# Reading a minibinder interface on a MaoC-like protein

The target is a MaoC-like domain-containing protein from Chloropicon primus, and the sequence here may cover just one domain.

Target sequence: MAMAMAMATRCSRSVCTAMASSTASMSCTSRDIVAIGDAYVKEASFTPEDVKQFVHLTGDENPIHQKAVALVPGWLTASIFPSIIGSEFPGSLYLEQSVRFKKKIYVGEGLTAKLVVKRVQGRQAVFDTQCFHDDTGEVVVEGEARALLKQGKGGKQ

The site centers on an exposed strand, with neighboring strands, a loop and part of a helix around it. The binder is a 66-residue miniprotein.

Starting binder: QIRLRNMDVSKVITVDGVPFAFRLRGRLLTIRNLSKEPISYEEAERLANEAMARFQRRLDELERQQ

Modelled complex:
Amino acid sequence: MAMAMAMATRCSRSVCTAMASSTASMSCTSRDIVAIGDAYVKEASFTPEDVKQFVHLTGDENPIHQKAVALVPGWLTASIFPSIIGSEFPGSLYLEQSVRFKKKIYVGEGLTAKLVVKRVQGRQAVFDTQCFHDDTGEVVVEGEARALLKQGKGGKQ
Amino acid sequence: QIRLRNMDVSKVITVDGVPFAFRLRGRLLTIRNLSKEPISYEEAERLANEAMARFQRRLDELERQQ
């Protein structure tokens, strides 16, 4: 696997595609919502406050989440996957997720979530879902998701 | 392994005739397979990995030019 990411310069750029008069919206109407091989990669980390709110919300009283360097609940980490889909495809329905929790994650540790479209049938898509520990490169969460998608943010209707 | 920064970069990288559109915005990288024909997940993954390696080298170059 030759995928790597280096430090990058901060660059702010806004690109507006002007509509051609008679061909408006062609780029928005002619493609499926996603294609096999599409991927979404997002960096994340969790603060002590994030864990505190999550365990209070869910009623999880496990003391391993309450230590000075708290263990992040595995489901909180896995929640990154549906957050990406829901944000990228507003109105989508997350239907299924398998998850294996492979390594412990502590507050403040950097994580990278990666979703890759494995299969598409109509508006349903199956994603390979992985989360990596930034410092070690190890997979900390892996699984598969299925969702019923709606048009993405870049594809206005 | 992957280290994303708050930046805004877009580029199309073509591998073996298959174009991949990369968009890095903030801490999210979106990669779109723009192939006009269906390809298997394994082939798409192989091609996307090569495209990603090229994209990573471009980001490294941009960093050095700062």

All structures and outcomes here come from prediction, not experiment.

At the outset, the binder's third strand and the loop before it run along target residues Gly37 to Glu43, joined by backbone hydrogen bonds, with the binder's helix alongside. Each round mutates the baseline, meaning the best binder so far, and is judged against it.

## Round 1: positions 44 and 62

The binder's helix takes arginine in place of Ala44 and lysine in place of Leu62. Ala44 only grazes target Ile36 and Gly37, and Leu62 has no stable partner.

The variant scores far below the baseline and is dropped. It has no reliably predicted binding position. Arginine may be too large for the space beside the target, but the two mutations cannot be separated.

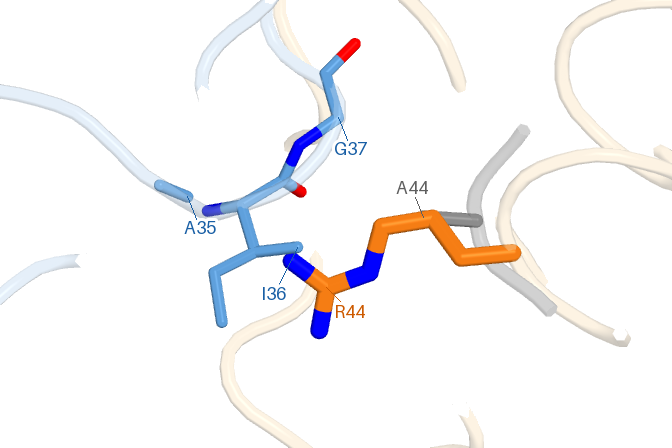
Arginine in place of Ala44, overlaid on the earlier pose near target Ala35, Ile36 and Gly37, with the old side chain gray, the new one orange and target residues blue. In every panel, a dashed line is a polar contact in that particular model; only those that persist from model to model count as bonds in the text.

## Round 2: position 28

Next is arginine in place of Leu28, a third-strand residue resting against target Lys42 and Glu88.

Predicted affinity rises, making this the baseline. The pose shifts, and Arg28 packs against Lys42 despite their shared positive charge, which hardly explains the gain. Later models show it forming a salt bridge with Glu88, so that nearby acid may be part of the answer.

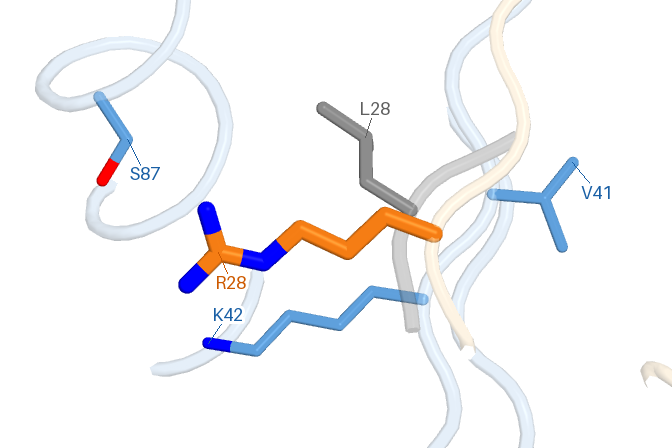
Arginine in place of Leu28 near target Val41, Lys42 and Ser87, with the old binder overlaid on the new pose.

## Round 3: positions 29 and 41

This round combines tyrosine in place of Leu29 with arginine in place of Tyr41. Leu29 packs against target Val41 and shares backbone hydrogen bonding with it. From the helix, binder Tyr41 covers target Ile36, Val116, Val117 and Lys118.

The pair underperforms badly in silico and is discarded. No dependable complex emerges. Arginine would bring positive charge to a mostly greasy patch beside a lysine, while tyrosine could crowd the strand pairing. Either might be responsible.

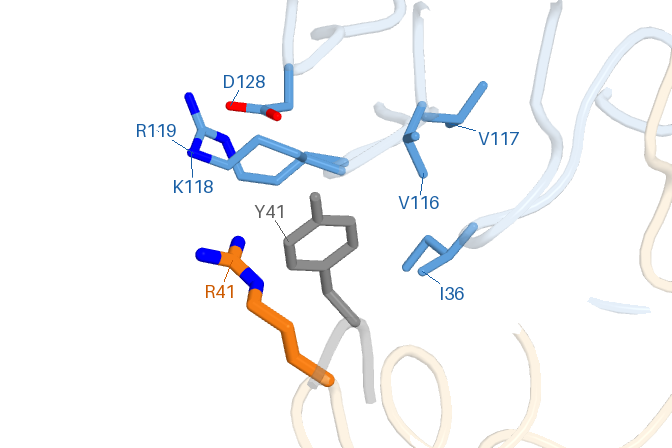
Arginine in place of Tyr41, overlaid on the earlier pose near target Ile36, Val116, Val117 and Lys118.

## Round 4: position 2

The binder's N-terminal loop gets tyrosine in place of Ile2, which just brushes target Val41.

Predicted affinity is essentially unchanged, so isoleucine stays. The tyrosine finds no lasting contact, suggesting there was little to lose here.

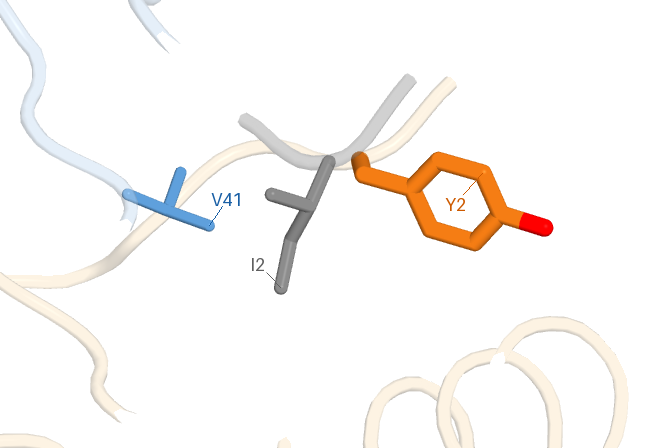
Tyrosine in place of Ile2, beside target Val41.

## Round 5: position 4

The same loop now takes histidine in place of Leu4. The leucine lies against target Val41 and Glu43, and its backbone hydrogen-bonds to Glu43.

This mutation is expected to reduce affinity and is not kept. His4 has no steady hold on the target, and the binder adopts a different pose. Leucine's nonpolar side chain probably helps fasten the loop.

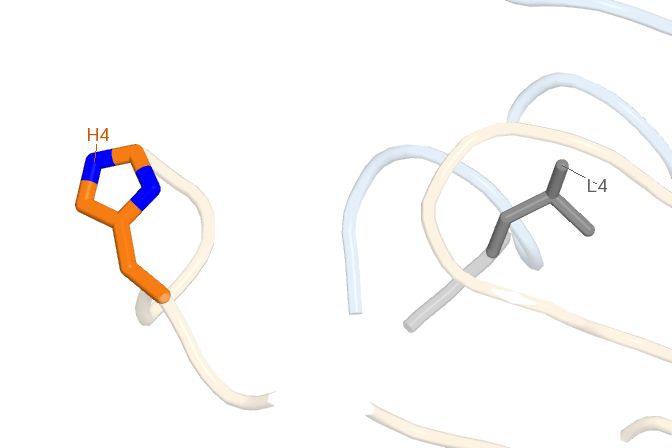
Histidine in place of Leu4, with the old binder overlaid on the new pose and no target residue close enough to draw.

## Round 6: positions 4 and 30

Alanine in place of Leu4 comes with arginine in place of Thr30. Leu4 touches target Val41 and Glu43, while Thr30, on the third strand, leans on target Tyr40.

The combination scores below the baseline, which stands. In a shifted pose, Arg30 keeps the Tyr40 contact, forms a salt bridge with target Glu88 and hydrogen-bonds to target Gln157. Ala4, however, loses its grip. Losing leucine may outweigh the new bonds, consistent with round 5, though arginine's own effect is unknown.

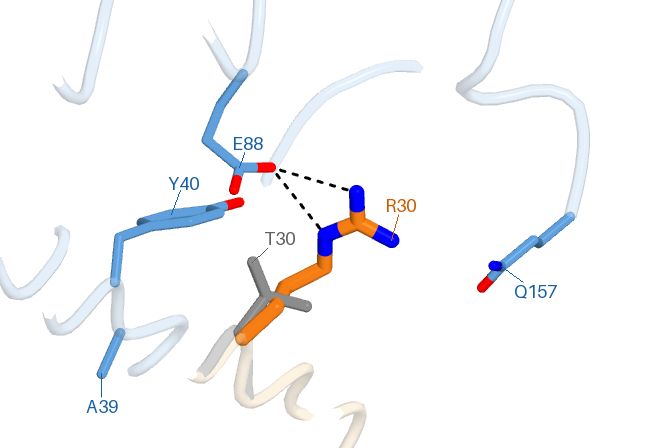
Arginine in place of Thr30 among target Ala39, Tyr40, Glu88 and Gln157, with the old binder overlaid on the new pose.

## Round 7: position 31

Here the mutation is leucine in place of Ile31, a strand residue meeting target Ala39 through both side-chain packing and backbone hydrogen bonding.

The two designs score about level, and Ile31 remains. Leucine gives up the packing but preserves the backbone link, which appears to matter more.

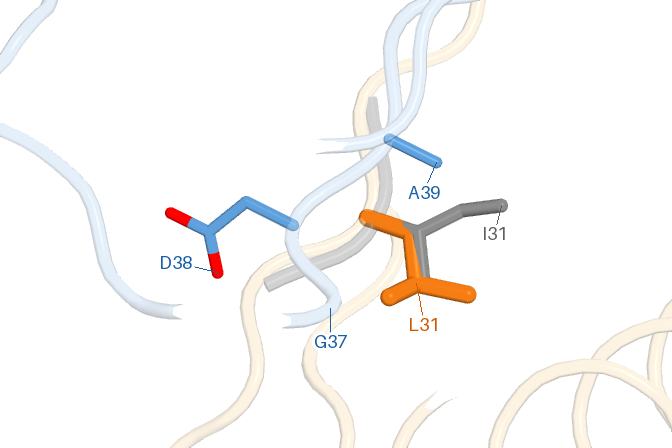
Leucine in place of Ile31, beside target Gly37, Asp38 and Ala39.

## Round 8: positions 27 and 33

The ends of the paired segment receive leucine in place of Arg27 and glutamine in place of Asn33. Arg27 engages target Glu43 through packing, a salt bridge and backbone hydrogen bonding. Asn33 hydrogen-bonds to the backbone of target Ile36, and its own backbone bonds to target Asp38.

Predicted affinity holds roughly steady, and neither mutation is adopted. Leu27 retains the packing and backbone link, while Gln33 keeps asparagine's bonds and also touches target Gly37. The salt bridge looks dispensable, unless glutamine offsets its loss.

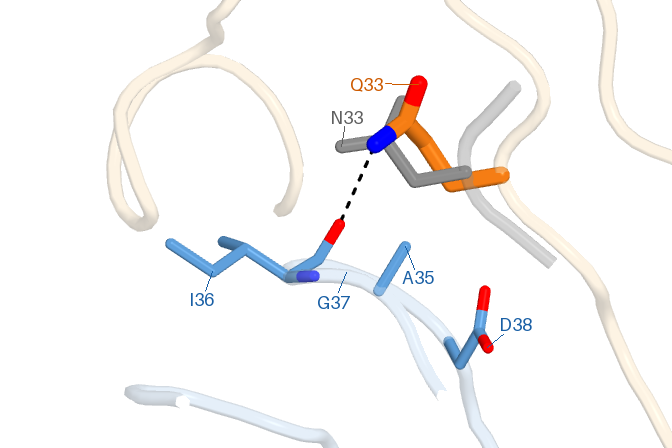
Glutamine in place of Asn33, near target Ala35, Ile36, Gly37 and Asp38.

## Round 9: positions 30 and 33

The third strand takes valine in place of Thr30 and valine in place of Asn33. Thr30 sits against target Tyr40, and Asn33 bonds to target Ile36 and Asp38.

This variant outperforms the baseline in silico, and both valines carry forward. Val30 stays on Tyr40. Val33 gives up the Ile36 bond, keeps its backbone bond to Asp38 and packs against target Gly37. As the pose shifts, binder Ile2 replaces Leu4 against target Val41. Valine favors strand geometry and may steady the pairing, but neither mutation can be credited alone.

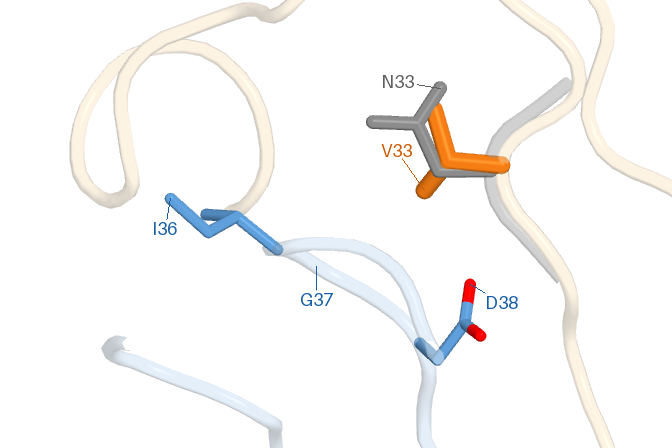
Valine in place of Asn33, beside target Ile36, Gly37 and Asp38.

## Round 10: position 8

The binder's first strand gets asparagine in place of Asp8, which has no regular contact with the target.

The variant scores on a par with the baseline and is set aside. Asn8 finds no partner either, so the charge seems unimportant. The pose shifts, returning binder Leu4 to target Val41 at Ile2's expense.

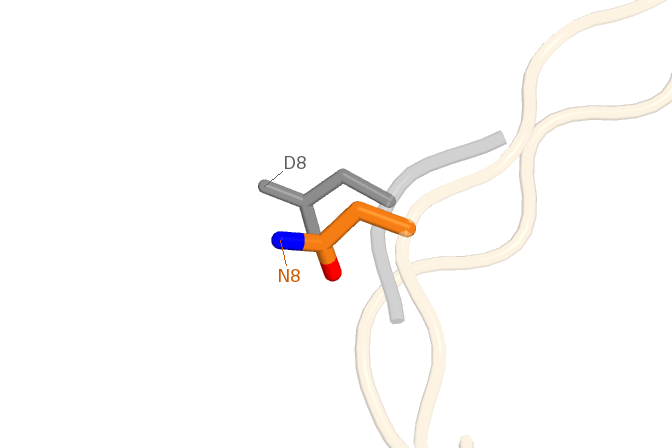
Asparagine in place of Asp8, with no target residue close enough to draw.

## Round 11: position 52

On the helix comes glutamate in place of Met52, a residue with no consistent target partner.

The mutation is expected to enhance affinity and joins the baseline. Glu52 forms a salt bridge with target Lys114, likely turning an idle position into a useful one. Elsewhere, binder Gln1 settles against target Phe132, and Leu4 takes over from Ile2 at target Val41.

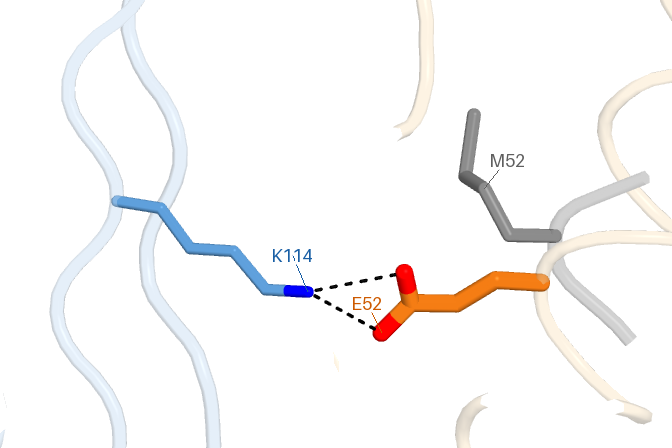
Glutamate in place of Met52, beside target Lys114.

## Round 12: position 44

This round tests aspartate in place of Ala44, which sits at the edge of contact with target Ile36 and Gly37.

Predicted affinity falls sharply, so alanine stays. Asp44 presses against Gly37, and the pose shifts. A charged group probably fits poorly in this close, largely nonpolar space, an explanation that also suits the arginine in round 1.

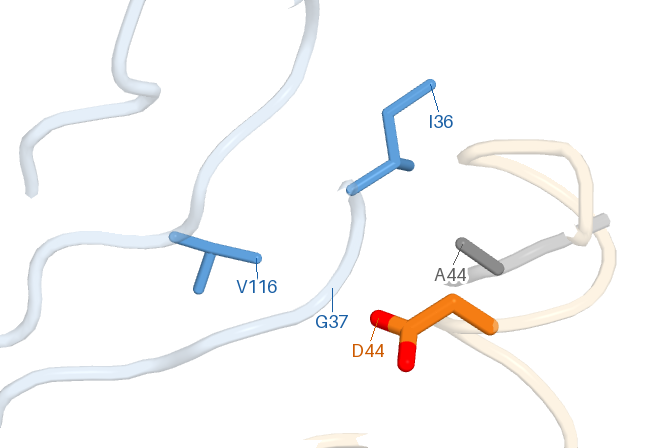
Aspartate in place of Ala44, near target Ile36, Gly37 and Val116.

## Round 13: positions 29 and 52

Lysine in place of Leu29 is paired with arginine in place of Glu52. Leu29 pairs with and packs against target Val41, and Glu52 makes the salt bridge to target Lys114.

The result scores far below the baseline and is rejected. Lys29 keeps both kinds of contact, but Arg52 now faces a like charge. The pose shifts, and binder Gln1 and Leu4 lose their packing. Repulsion at Lys114 is a plausible cause, though a charge beside the nonpolar Val41 may also hurt.

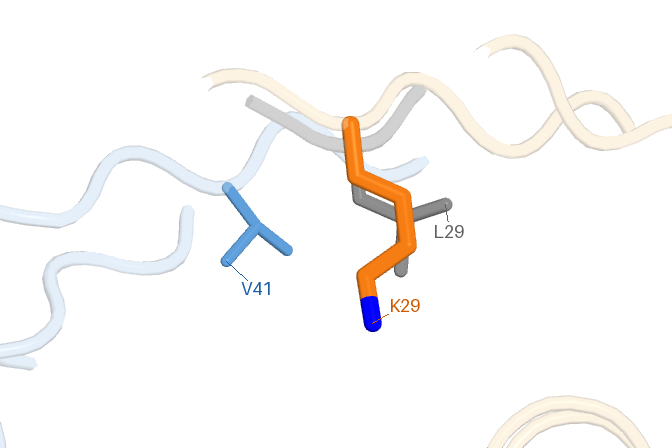
Lysine in place of Leu29, beside target Val41.

## Round 14: positions 36 and 44

The binder takes arginine in place of Lys36 and lysine in place of Ala44. Lys36 is a loop residue without a steady partner, and Ala44 lightly touches target Ile36 and Gly37.

Together they are expected to reduce affinity greatly, and neither is retained. Arg36 stays unengaged, while Lys44 packs against Ile36 and hydrogen-bonds to its backbone. Binder Arg32 gains a salt bridge to target Asp38, but Arg28 loses its bridge to target Glu88. Given round 12, a larger, charged residue at 44 is the likelier cause, despite its new contacts.

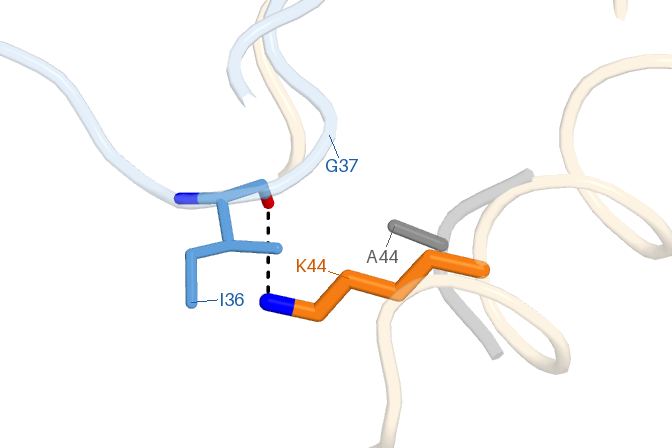
Lysine in place of Ala44, beside target Ile36 and Gly37.

## Round 15: position 23

The second strand receives serine in place of Arg23, which makes no persistent target contact.

Predicted affinity barely moves, and the baseline keeps arginine. Serine makes no stable contact either, suggesting this side chain contributes little.

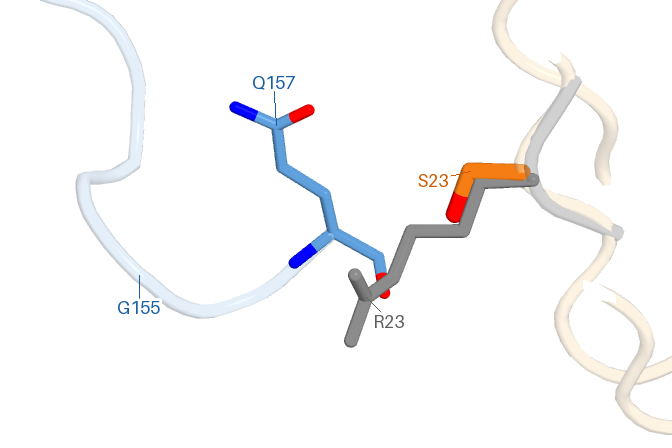
Serine in place of Arg23, near target Gly155 and Gln157.

## Round 16: positions 33 and 41

Histidine in place of Val33 accompanies glutamine in place of Tyr41. Val33 touches target Gly37 and bonds to target Asp38 through its backbone. Binder Tyr41 spans target Ile36, Val116, Val117 and Lys118.

In silico, the variant underperforms by a wide margin and goes no further. The pose shifts, with His33 keeping the Asp38 bond, touching target Ala35 and bonding to Ile36's backbone. Gln41 holds only Lys118. Lost hydrophobic coverage would fit both this result and round 3, though Tyr41 is never changed alone.

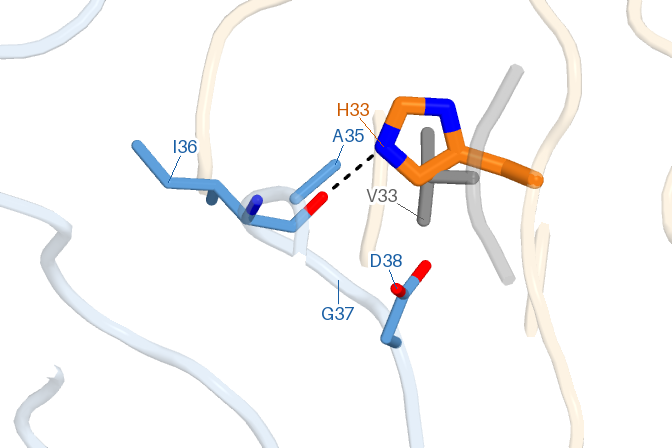
Histidine in place of Val33, near target Ala35, Ile36, Gly37 and Asp38.

## Round 17: position 25

The mutation is glutamate in place of Arg25, a second-strand residue with no stable target contact.

Predicted affinity falls steeply, so Arg25 remains. Glu25 has no steady partner either, and direct contacts do not explain the drop. The pose shifts: binder Arg23 pairs with target Glu88, Arg28 approaches the like-charged target Lys153, and Leu4 leaves target Val41. Reversing the charge may disturb the binder's own sheet or its wider electrostatics.

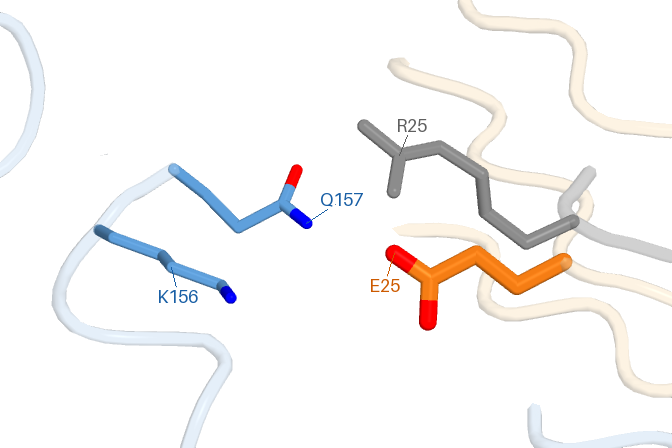
Glutamate in place of Arg25, near target Lys156 and Gln157.

## Round 18: position 39

The loop before the helix takes methionine in place of Ile39, which skims target Ile36.

The variant scores about even with the baseline and is not carried forward. Methionine's contact is just as faint, as might be expected for a conservative swap at the rim. New contacts elsewhere, including binder Arg32 with target Asp38, bring no net gain.

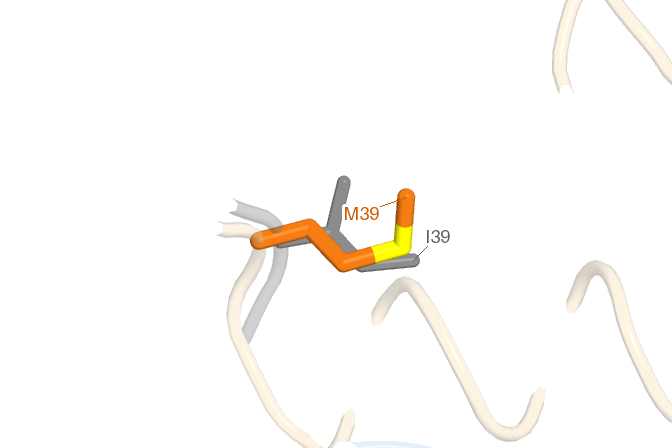
Methionine in place of Ile39, with no target residue close enough to draw.

## Round 19: position 4

The N-terminal loop gets aspartate in place of Leu4, which rests on target Val41 and Glu43.

This design scores below the baseline, and leucine stays. Asp4 makes no lasting contact, the pose shifts and binder Gln1 leaves target Phe132. As with histidine and alanine, lost nonpolar packing is the likely problem, perhaps compounded here by repulsion from Glu43.

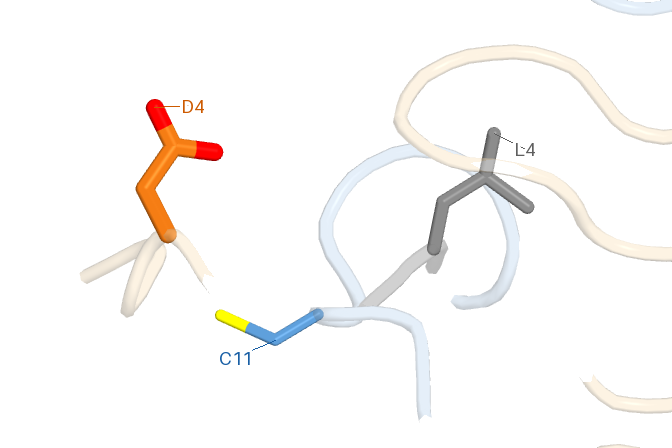
Aspartate in place of Leu4 near target Cys11, with the old binder overlaid on the new pose.

## What the target wants from a binder

The best design is the one from round 11, carrying Arg28, Val30, Val33 and Glu52. It scores far above the starting binder, and its interface is predicted with confidence.

Final binder: QIRLRNMDVSKVITVDGVPFAFRLRGRRLVIRVLSKEPISYEEAERLANEAEARFQRRLDELERQQ

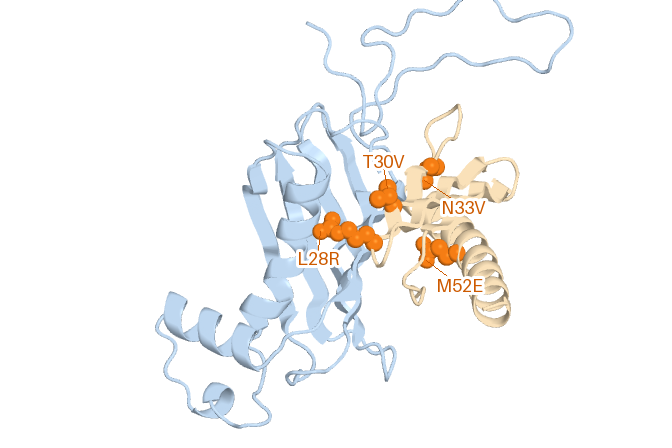
The final complex, with the target pale blue, the binder pale orange and side chains that differ from the start as orange spheres.

The predictions favor a strand that pairs with the target's exposed edge, with binder positions 27, 29, 31 and 33 bonding through their backbones to target Glu43, Val41, Ala39 and Asp38. Valines at 30 and 33 are favored as a pair, against target Tyr40 and Gly37. Position 31 accepts either isoleucine or leucine.

Around that strand, the models favor nonpolar packing from binder Leu4 and Leu29 on target Val41, and from binder Tyr41 across target Ile36, Val116 and Val117. The evidence for Leu29 and Tyr41 comes only from double mutations. Charge appears useful where it has a partner, with binder Arg28 opposite target Glu88 and binder Glu52 opposite target Lys114.

The predictions argue against larger, charged residues at binder position 44, small or polar ones at 4 and glutamate at 25. More tentatively, they disfavor positive charge at 52 and polar replacements for Tyr41. Positions 2, 8, 23 and 39 tolerate the mutations tried, with no predicted benefit.